# Editing a nanobody against glutaredoxin

The target was glutaredoxin from Actinomycetota.

Target sequence: MTGASPQPAGEPQLGATRVDITVVSTPACHYCADAELALTVIADRYPIHVRIVELESPEGLRLTARHRPAMSPLVLVNGQFFSAGRLPRKKLLAVLSTAIAEGTSSGDGSWVAS

Starting nanobody, numbered sequentially along the chain: QLQLQESGPGLVKPSETLSLTCTVSGGSISTGGYYWSWIRQPPGKGLEWIGHIKLSVGPYYNPSLENRVTISVDTSKNQFSLKLSSVTAADTAVYYCARSTILYRDSGYYDYRGQGTLVTVSS

Folding the sequences together gives this model.
Amino acid sequence: MTGASPQPAGEPQLGATRVDITVVSTPACHYCADAELALTVIADRYPIHVRIVELESPEGLRLTARHRPAMSPLVLVNGQFFSAGRLPRKKLLAVLSTAIAEGTSSGDGSWVAS
Amino acid sequence: QLQLQESGPGLVKPSETLSLTCTVSGGSISTGGYYWSWIRQPPGKGLEWIGHIKLSVGPYYNPSLENRVTISVDTSKNQFSLKLSSVTAADTAVYYCARSTILYRDSGYYDYRGQGTLVTVSS
Repeated sequence: MTGASPQPAGEPQLGATRVDITVVSTPACHYCADAELALTVIADRYPIHVRIVELESPEGLRLTARHRPAMSPLVLVNGQFFSAGRLPRKKLLAVLSTAIAEGTSSGDGSWVAS
Repeated sequence: QLQLQESGPGLVKPSETLSLTCTVSGGSISTGGYYWSWIRQPPGKGLEWIGHIKLSVGPYYNPSLENRVTISVDTSKNQFSLKLSSVTAADTAVYYCARSTILYRDSGYYDYRGQGTLVTVSS
């Protein structure tokens, strides 16, 4: 049933906490590959939504100009700067645990297909 | 434009290996930034993500299937493939290959998807 029919007003996940993560990434970047893999694993246990933005895309350039990371990847959590360079996994998990405790956890983390 | 096409046997015997190939045309699988995925839909059920591969990252598989799944890329043929070993009737499904720039665990968003191919596991 997940998602029920795509309905703007009736979406079941609205009451569940889902943490949005944005990674501004580029090829041939070891920290970028490491971060993407770690987030794939973390998604097994935490209701996260991970969006990968290419560094040289229009959105990637805009995010880089705004946040001015010292190195790749730039990682945002719920739109706010979280890290640049090596993903600090322990710090990320602590942030995720806090965000879920303050909201409703569904354990579902689903996309709305639309 | 970019097209994905699944190919492989439609009938597989229990305990054998299901083997599918996705041929990419109208674009190159070597283009960075994309996850190349296998998903399936058993009869009367929702979509299930099997796994994916991104060239710069490597493969990752659904933990419920990971002991039986191999996804690989052949860039010279512009193809990626799925092998699912030790199949049972529960593996009967329509199998799709797909491409995405978004990493999603529970529902997936794909900007291109193949038409799907039915694979029946039957004794």

All structures and binding outcomes here were predicted by computation, and none was measured.

## R105S

In the nanobody's CDR3 loop, R105 rested against target A43 and formed a salt bridge with D44. Changing it to serine probably impaired binding, according to the prediction. No reliable binding pose emerged, perhaps because serine has neither arginine's reach nor its charge. The starting nanobody remained the parent sequence, the best design so far and the basis for the next edit.

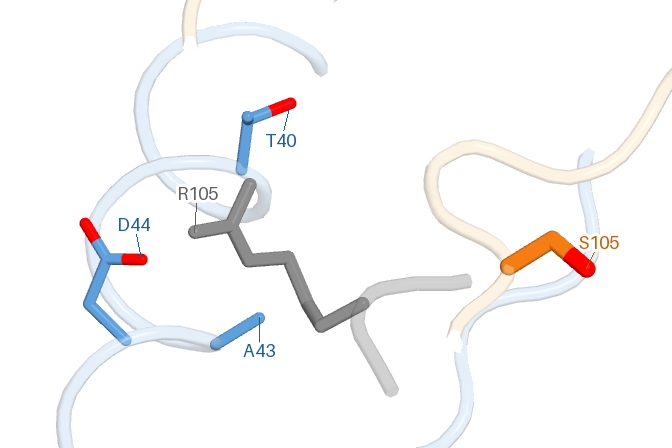
R105S is overlaid on the parent pose, with the old side chain gray, the new one orange and target T40, A43 and D44 blue. Dashes in these pictures mark polar contacts in a single prediction; the text counts only contacts that most of the models share.

## R105Y

This design put tyrosine in place of the same arginine beside target A43 and D44. Compared with the parent sequence, the computed outcome was negative for binding. The nanobody's placement became uncertain, suggesting that bulk could not substitute for a positive charge near D44.

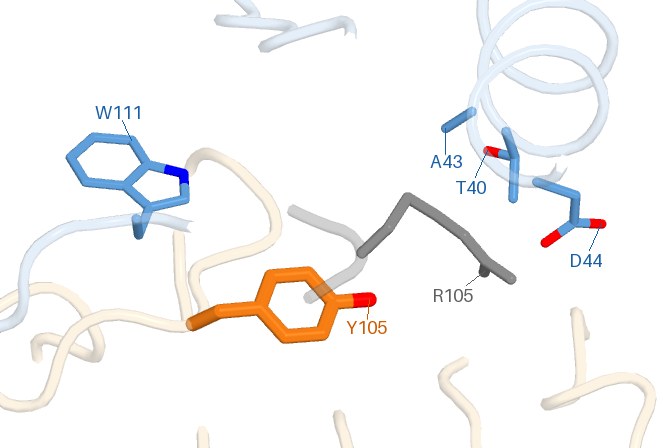
R105Y is overlaid on the parent pose beside target T40, A43, D44 and W111.

## T101Y

CDR3's T101, which only grazed target I52, became tyrosine. The takeaway was that predicted binding deteriorated. The model found no dependable pose, and the large ring may have been hard to fit where threonine sat.

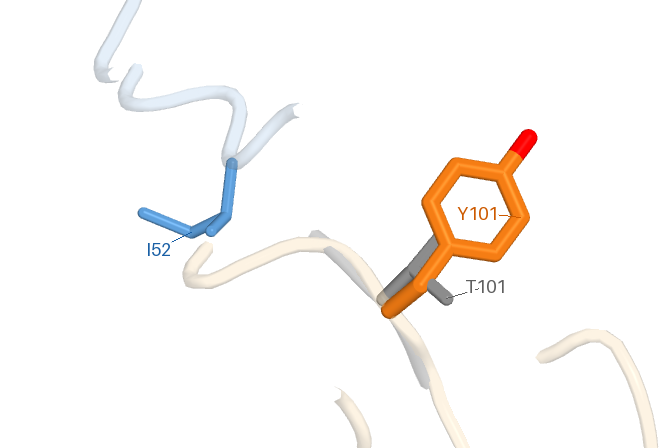
T101Y is overlaid on the parent pose near target I52.

## I102V

I102V trimmed a carbon from a CDR3 side chain that brushed target H49 and V50. For modelled binding, it was probably a wash. The pose shifted and valine settled against H49, so either branched hydrophobic residue seemed acceptable. The parent sequence kept isoleucine.

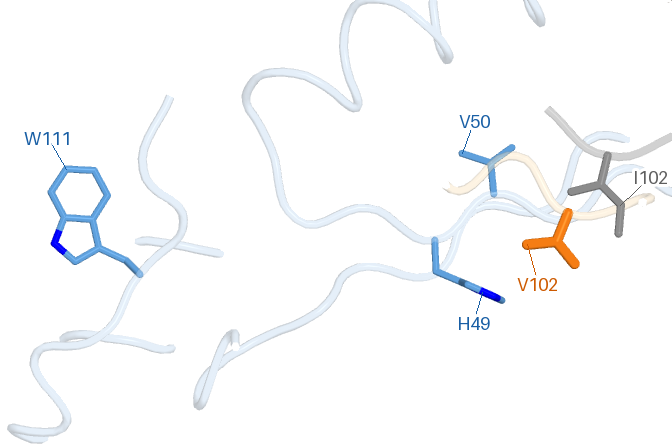
I102V is shown with target H49, V50 and W111.

## R105V

Valine replaced the binder arginine that lay against target A43 and paired with D44. Computed binding came out worse than for the parent sequence. The complex had no trustworthy arrangement, plausibly because a short hydrocarbon offers nothing to an acidic partner.

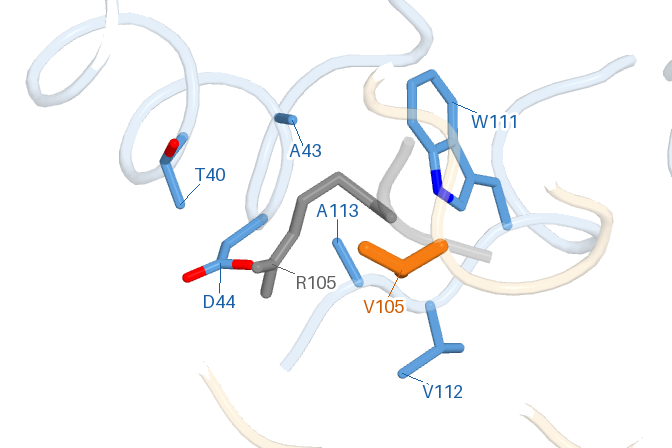
R105V is shown with target residues including T40, A43 and D44.

## R105N

R105N offered target A43 and D44 a polar amide in place of arginine. Here, predicted binding declined. The design could not be placed with confidence. Asparagine can donate hydrogen bonds, but it is short and neutral, so it likely could not make up for the salt bridge.

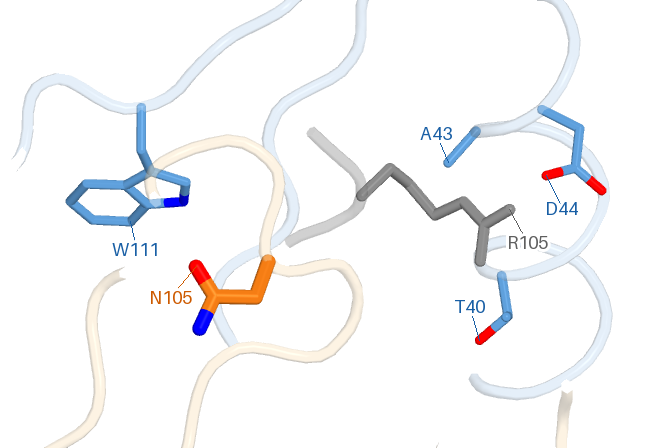
R105N is overlaid on the parent pose near target T40, A43, D44 and W111.

## L103Y

CDR3's L103 leaned on target V50, and their backbones shared a hydrogen bond. Swapping in tyrosine was a probable setback for modelled binding. No convincing pose resulted. A bulky ring might have kept the two backbones from approaching closely enough to pair.

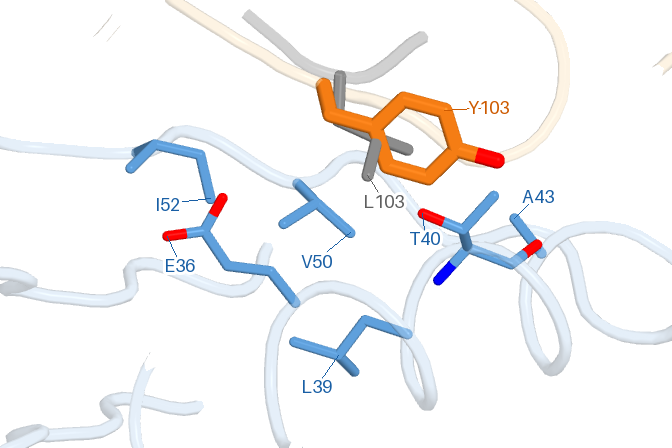
L103Y is overlaid on the parent pose among target residues including L39, T40 and V50.

## Y60K

Lysine replaced CDR2's Y60, which lay across T40 and V41 on a target helix and hydrogen-bonded to D44. Against the parent sequence, the computed effect on binding was unfavorable. The binding geometry was left unresolved. Although lysine could in principle pair with D44, losing the ring's broad surface may have mattered more.

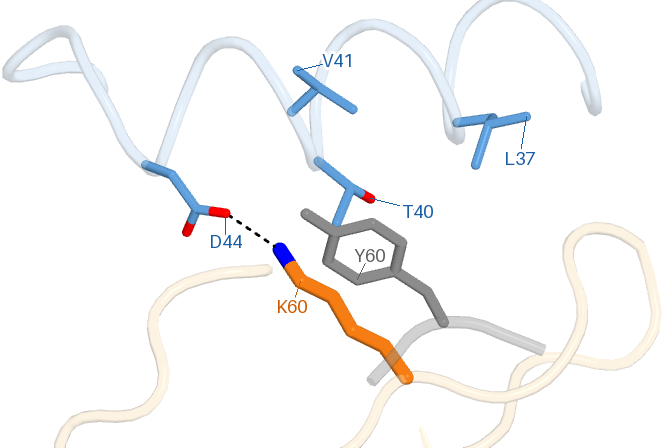
Y60K is shown with target L37, T40, V41 and D44.

## K54R

K54 in CDR2 pressed against target E36 and formed a salt bridge with it. The upshot of exchanging it for arginine was weaker predicted binding, without a credible pose. Since both residues are positive, the trouble may have been arginine's longer reach or wider tip.

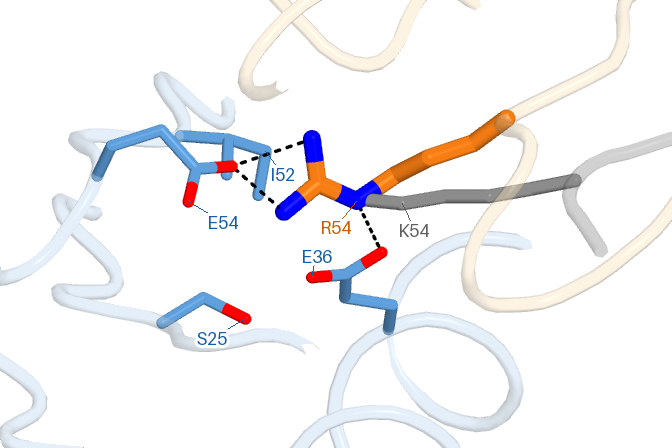
K54R is shown with target S25, E36, I52 and E54.

## S107G

S107G removed the side chain from a CDR3 residue with no consistent target contact. The prediction pointed to little change in binding. The pose moved, but glycine found no lasting partner either, suggesting that this side chain contributed little. The edit was not kept.

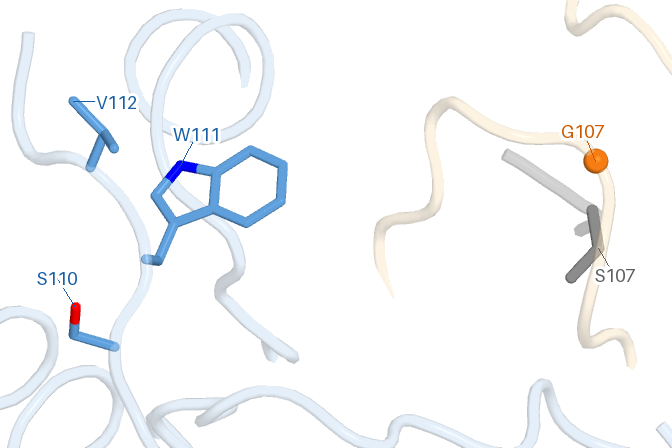
S107G is shown with target S110, W111 and V112.

## H52N

CDR2's H52, in glancing contact with target T40, became asparagine. The computed comparison with the parent sequence was negative for binding, and the pose was uncertain. So faint a contact did not readily explain the result, though the ring may have helped shape the binding surface.

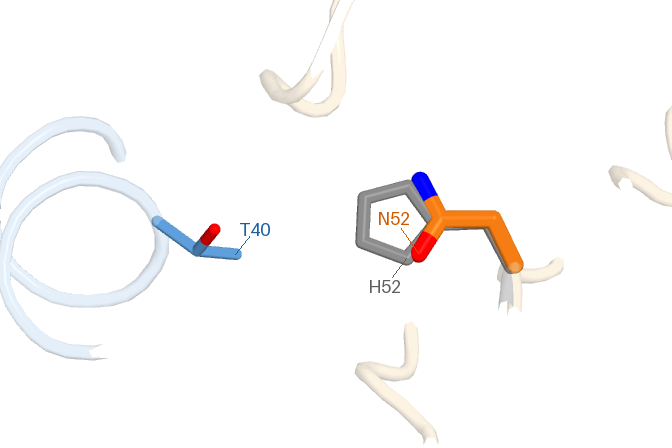
H52N is overlaid on the parent pose beside target T40.

## Y109E

Glutamate replaced CDR3's Y109, which had no stable contact with the target. The bottom line was that predicted binding improved. E109 formed a hydrogen bond with H49 on a target strand, and giving this position a polar partner likely accounted for the gain. This design became the parent sequence.

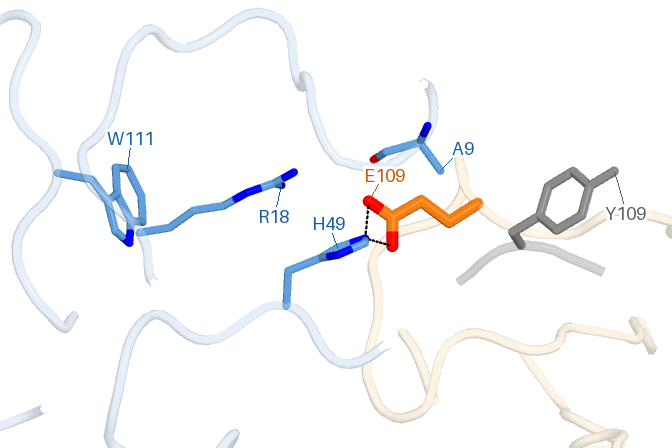
Y109E is shown with target A9, R18, H49 and W111.

## G32S

G32S added a small hydroxyl-bearing side chain in CDR1, where glycine had skimmed target E54. The model indicated a probable improvement in binding. S32 nestled against target P27 and hydrogen-bonded to E54. These additions apparently outweighed the loss of contacts between binder S56 and target P27, and between binder L103 and target T40. G32S joined Y109E in the parent sequence.

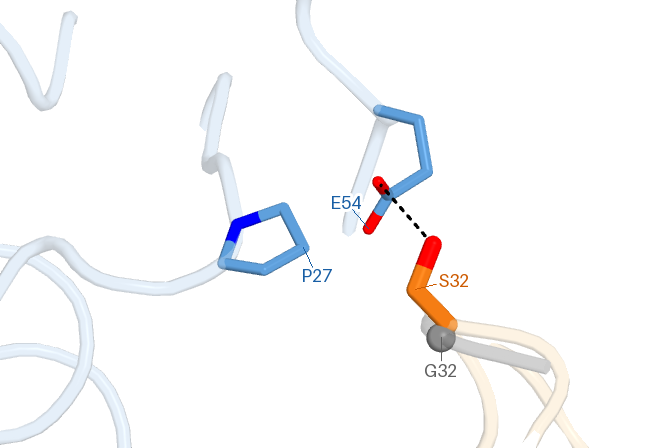
G32S is shown with target P27 and E54.

## R105Y on the G32S+Y109E background

In this parent sequence, binder R105 only brushed target A43, and it was again changed to tyrosine. The computed outcome was strongly negative for binding. Y105 held no consistent target contact, although binder L103 regained its contact with target T40. Losing such a light touch did not explain so large a drop, but arginine's charge may still have mattered near target D44. Arginine stayed.

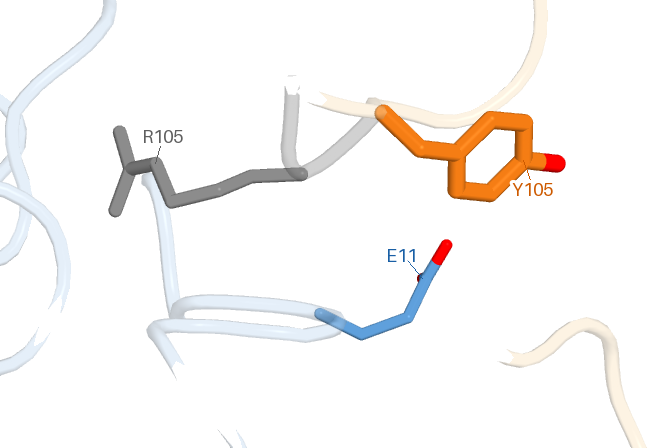
R105Y is shown with target E11, with the parent binder overlaid on the new pose.

## L103I

Binder L103, now touching target L39 and V50 and sharing a backbone hydrogen bond with V50, became its isomer isoleucine. The takeaway was a large improvement in predicted binding.

The pose shifted, and I103 sat against target T40 and V50 with the backbone bond intact. Binder Y104 gained contact with target I48, while binder S32 lost its hydrogen bond to target E54. Isoleucine branches closer to the backbone and favors extended conformations, which may have suited pairing with the target strand without adding tyrosine's bulk. The edit was carried forward.

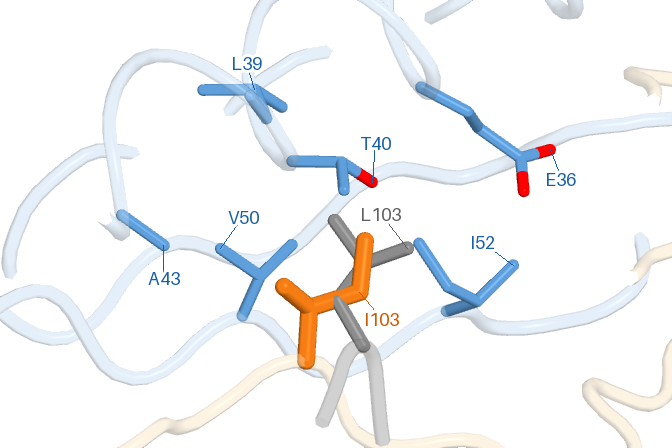
L103I is shown with target E36, L39, T40, A43, V50 and I52.

## V57Y

Tyrosine replaced CDR2's V57, which was tucked against A33, E36 and L37 on the target helix. The prediction was a probable loss of binding strength. Y57 still touched A33 and E36 but no longer met L37, suggesting that compact valine fitted this patch better. The parent sequence kept valine.

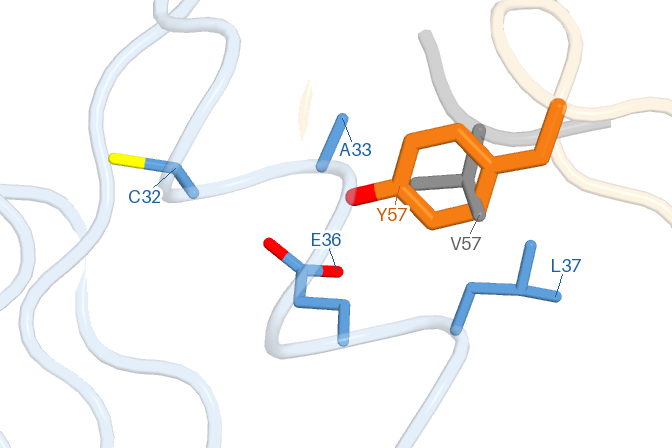
V57Y is shown with target C32, A33, E36 and L37.

## G33H

CDR1's G33, which made only slight contact with target E54, became histidine. Relative to the parent sequence, computed binding was flat. The ring rested against E54, but the extra contact apparently brought no net benefit, and the edit was left behind.

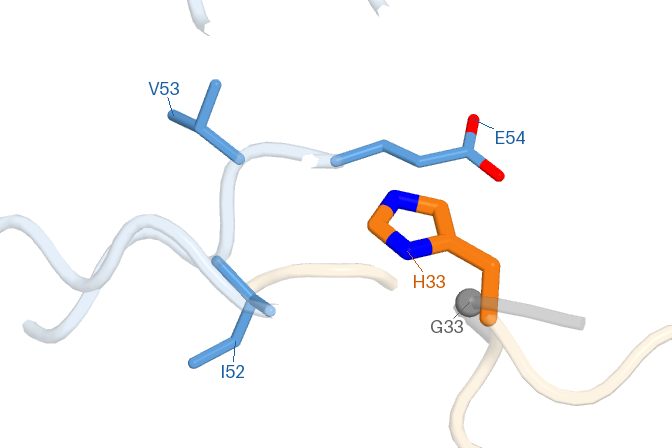
G33H is shown with target I52, V53 and E54.

## H52T

Threonine replaced binder H52, which by now sat against target T40. The result was a steep fall in predicted binding, with no dependable pose. Together with H52N, this suggested that smaller polar residues could not fill the space occupied by the histidine ring. The edit was dropped.

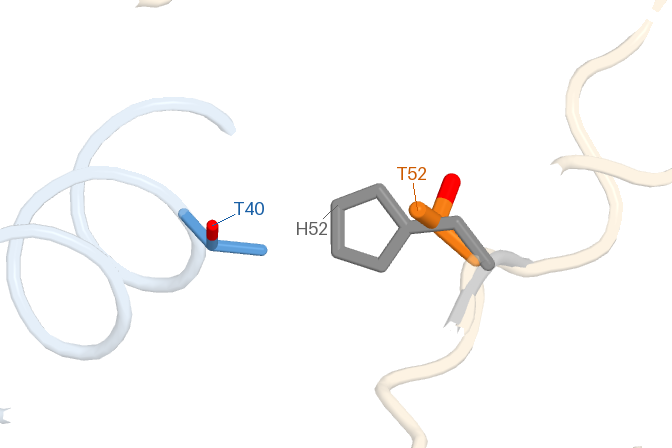
H52T is overlaid on the parent pose near target T40.

## G32S+L103I+Y109E

The best design overall carried G32S+L103I+Y109E. It was predicted to bind far better than the starting nanobody, and its interface was modelled with confidence.

Final sequence: QLQLQESGPGLVKPSETLSLTCTVSGGSISTSGYYWSWIRQPPGKGLEWIGHIKLSVGPYYNPSLENRVTISVDTSKNQFSLKLSSVTAADTAVYYCARSTIIYRDSGEYDYRGQGTLVTVSS

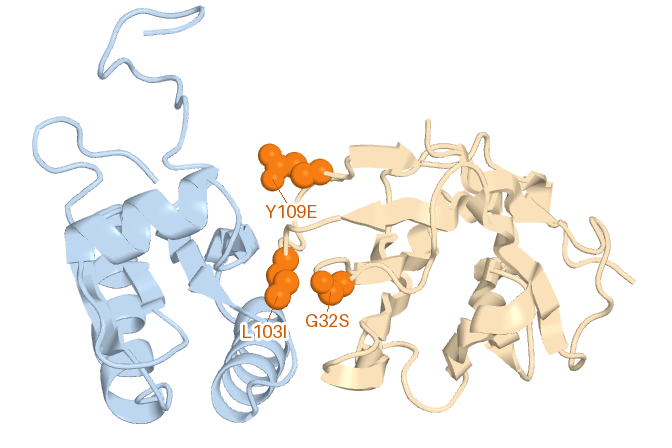
The whole final complex is shown with the target pale blue, the binder pale orange and the side chains from G32S+L103I+Y109E as orange spheres.

## What this target wants from a binder

Along the target helix, the predictions favored positive side chains facing acidic ones: binder K54 at target E36, and binder R105 at target D44. Binder Y35 and Y60 added hydrogen bonds to E36 and D44, respectively. Around them, the binder's compact V57 covered target A33 and L37, while its H52 and Y60 rings met target T40.

Along the target strand, the predictions favored backbone pairing, with binder T101 bonded to target I52 and binder I103 to target V50. A branched hydrophobic residue, especially isoleucine, suited position 103. Binder I102 and Y104 lay against target H49, and glutamate at 109 supplied a hydrogen bond to it. In CDR1, serine at 32 was preferred to glycine beside target P27.

The predictions argued against replacing binder R105 with neutral residues, shrinking H52, or introducing bulky tyrosine at 57, 101 or 103. Positive charge alone was not enough, since K54R and Y60K both fared worse. Binder positions 33, 102 and 107 tolerated the edits tried, with no predicted gain.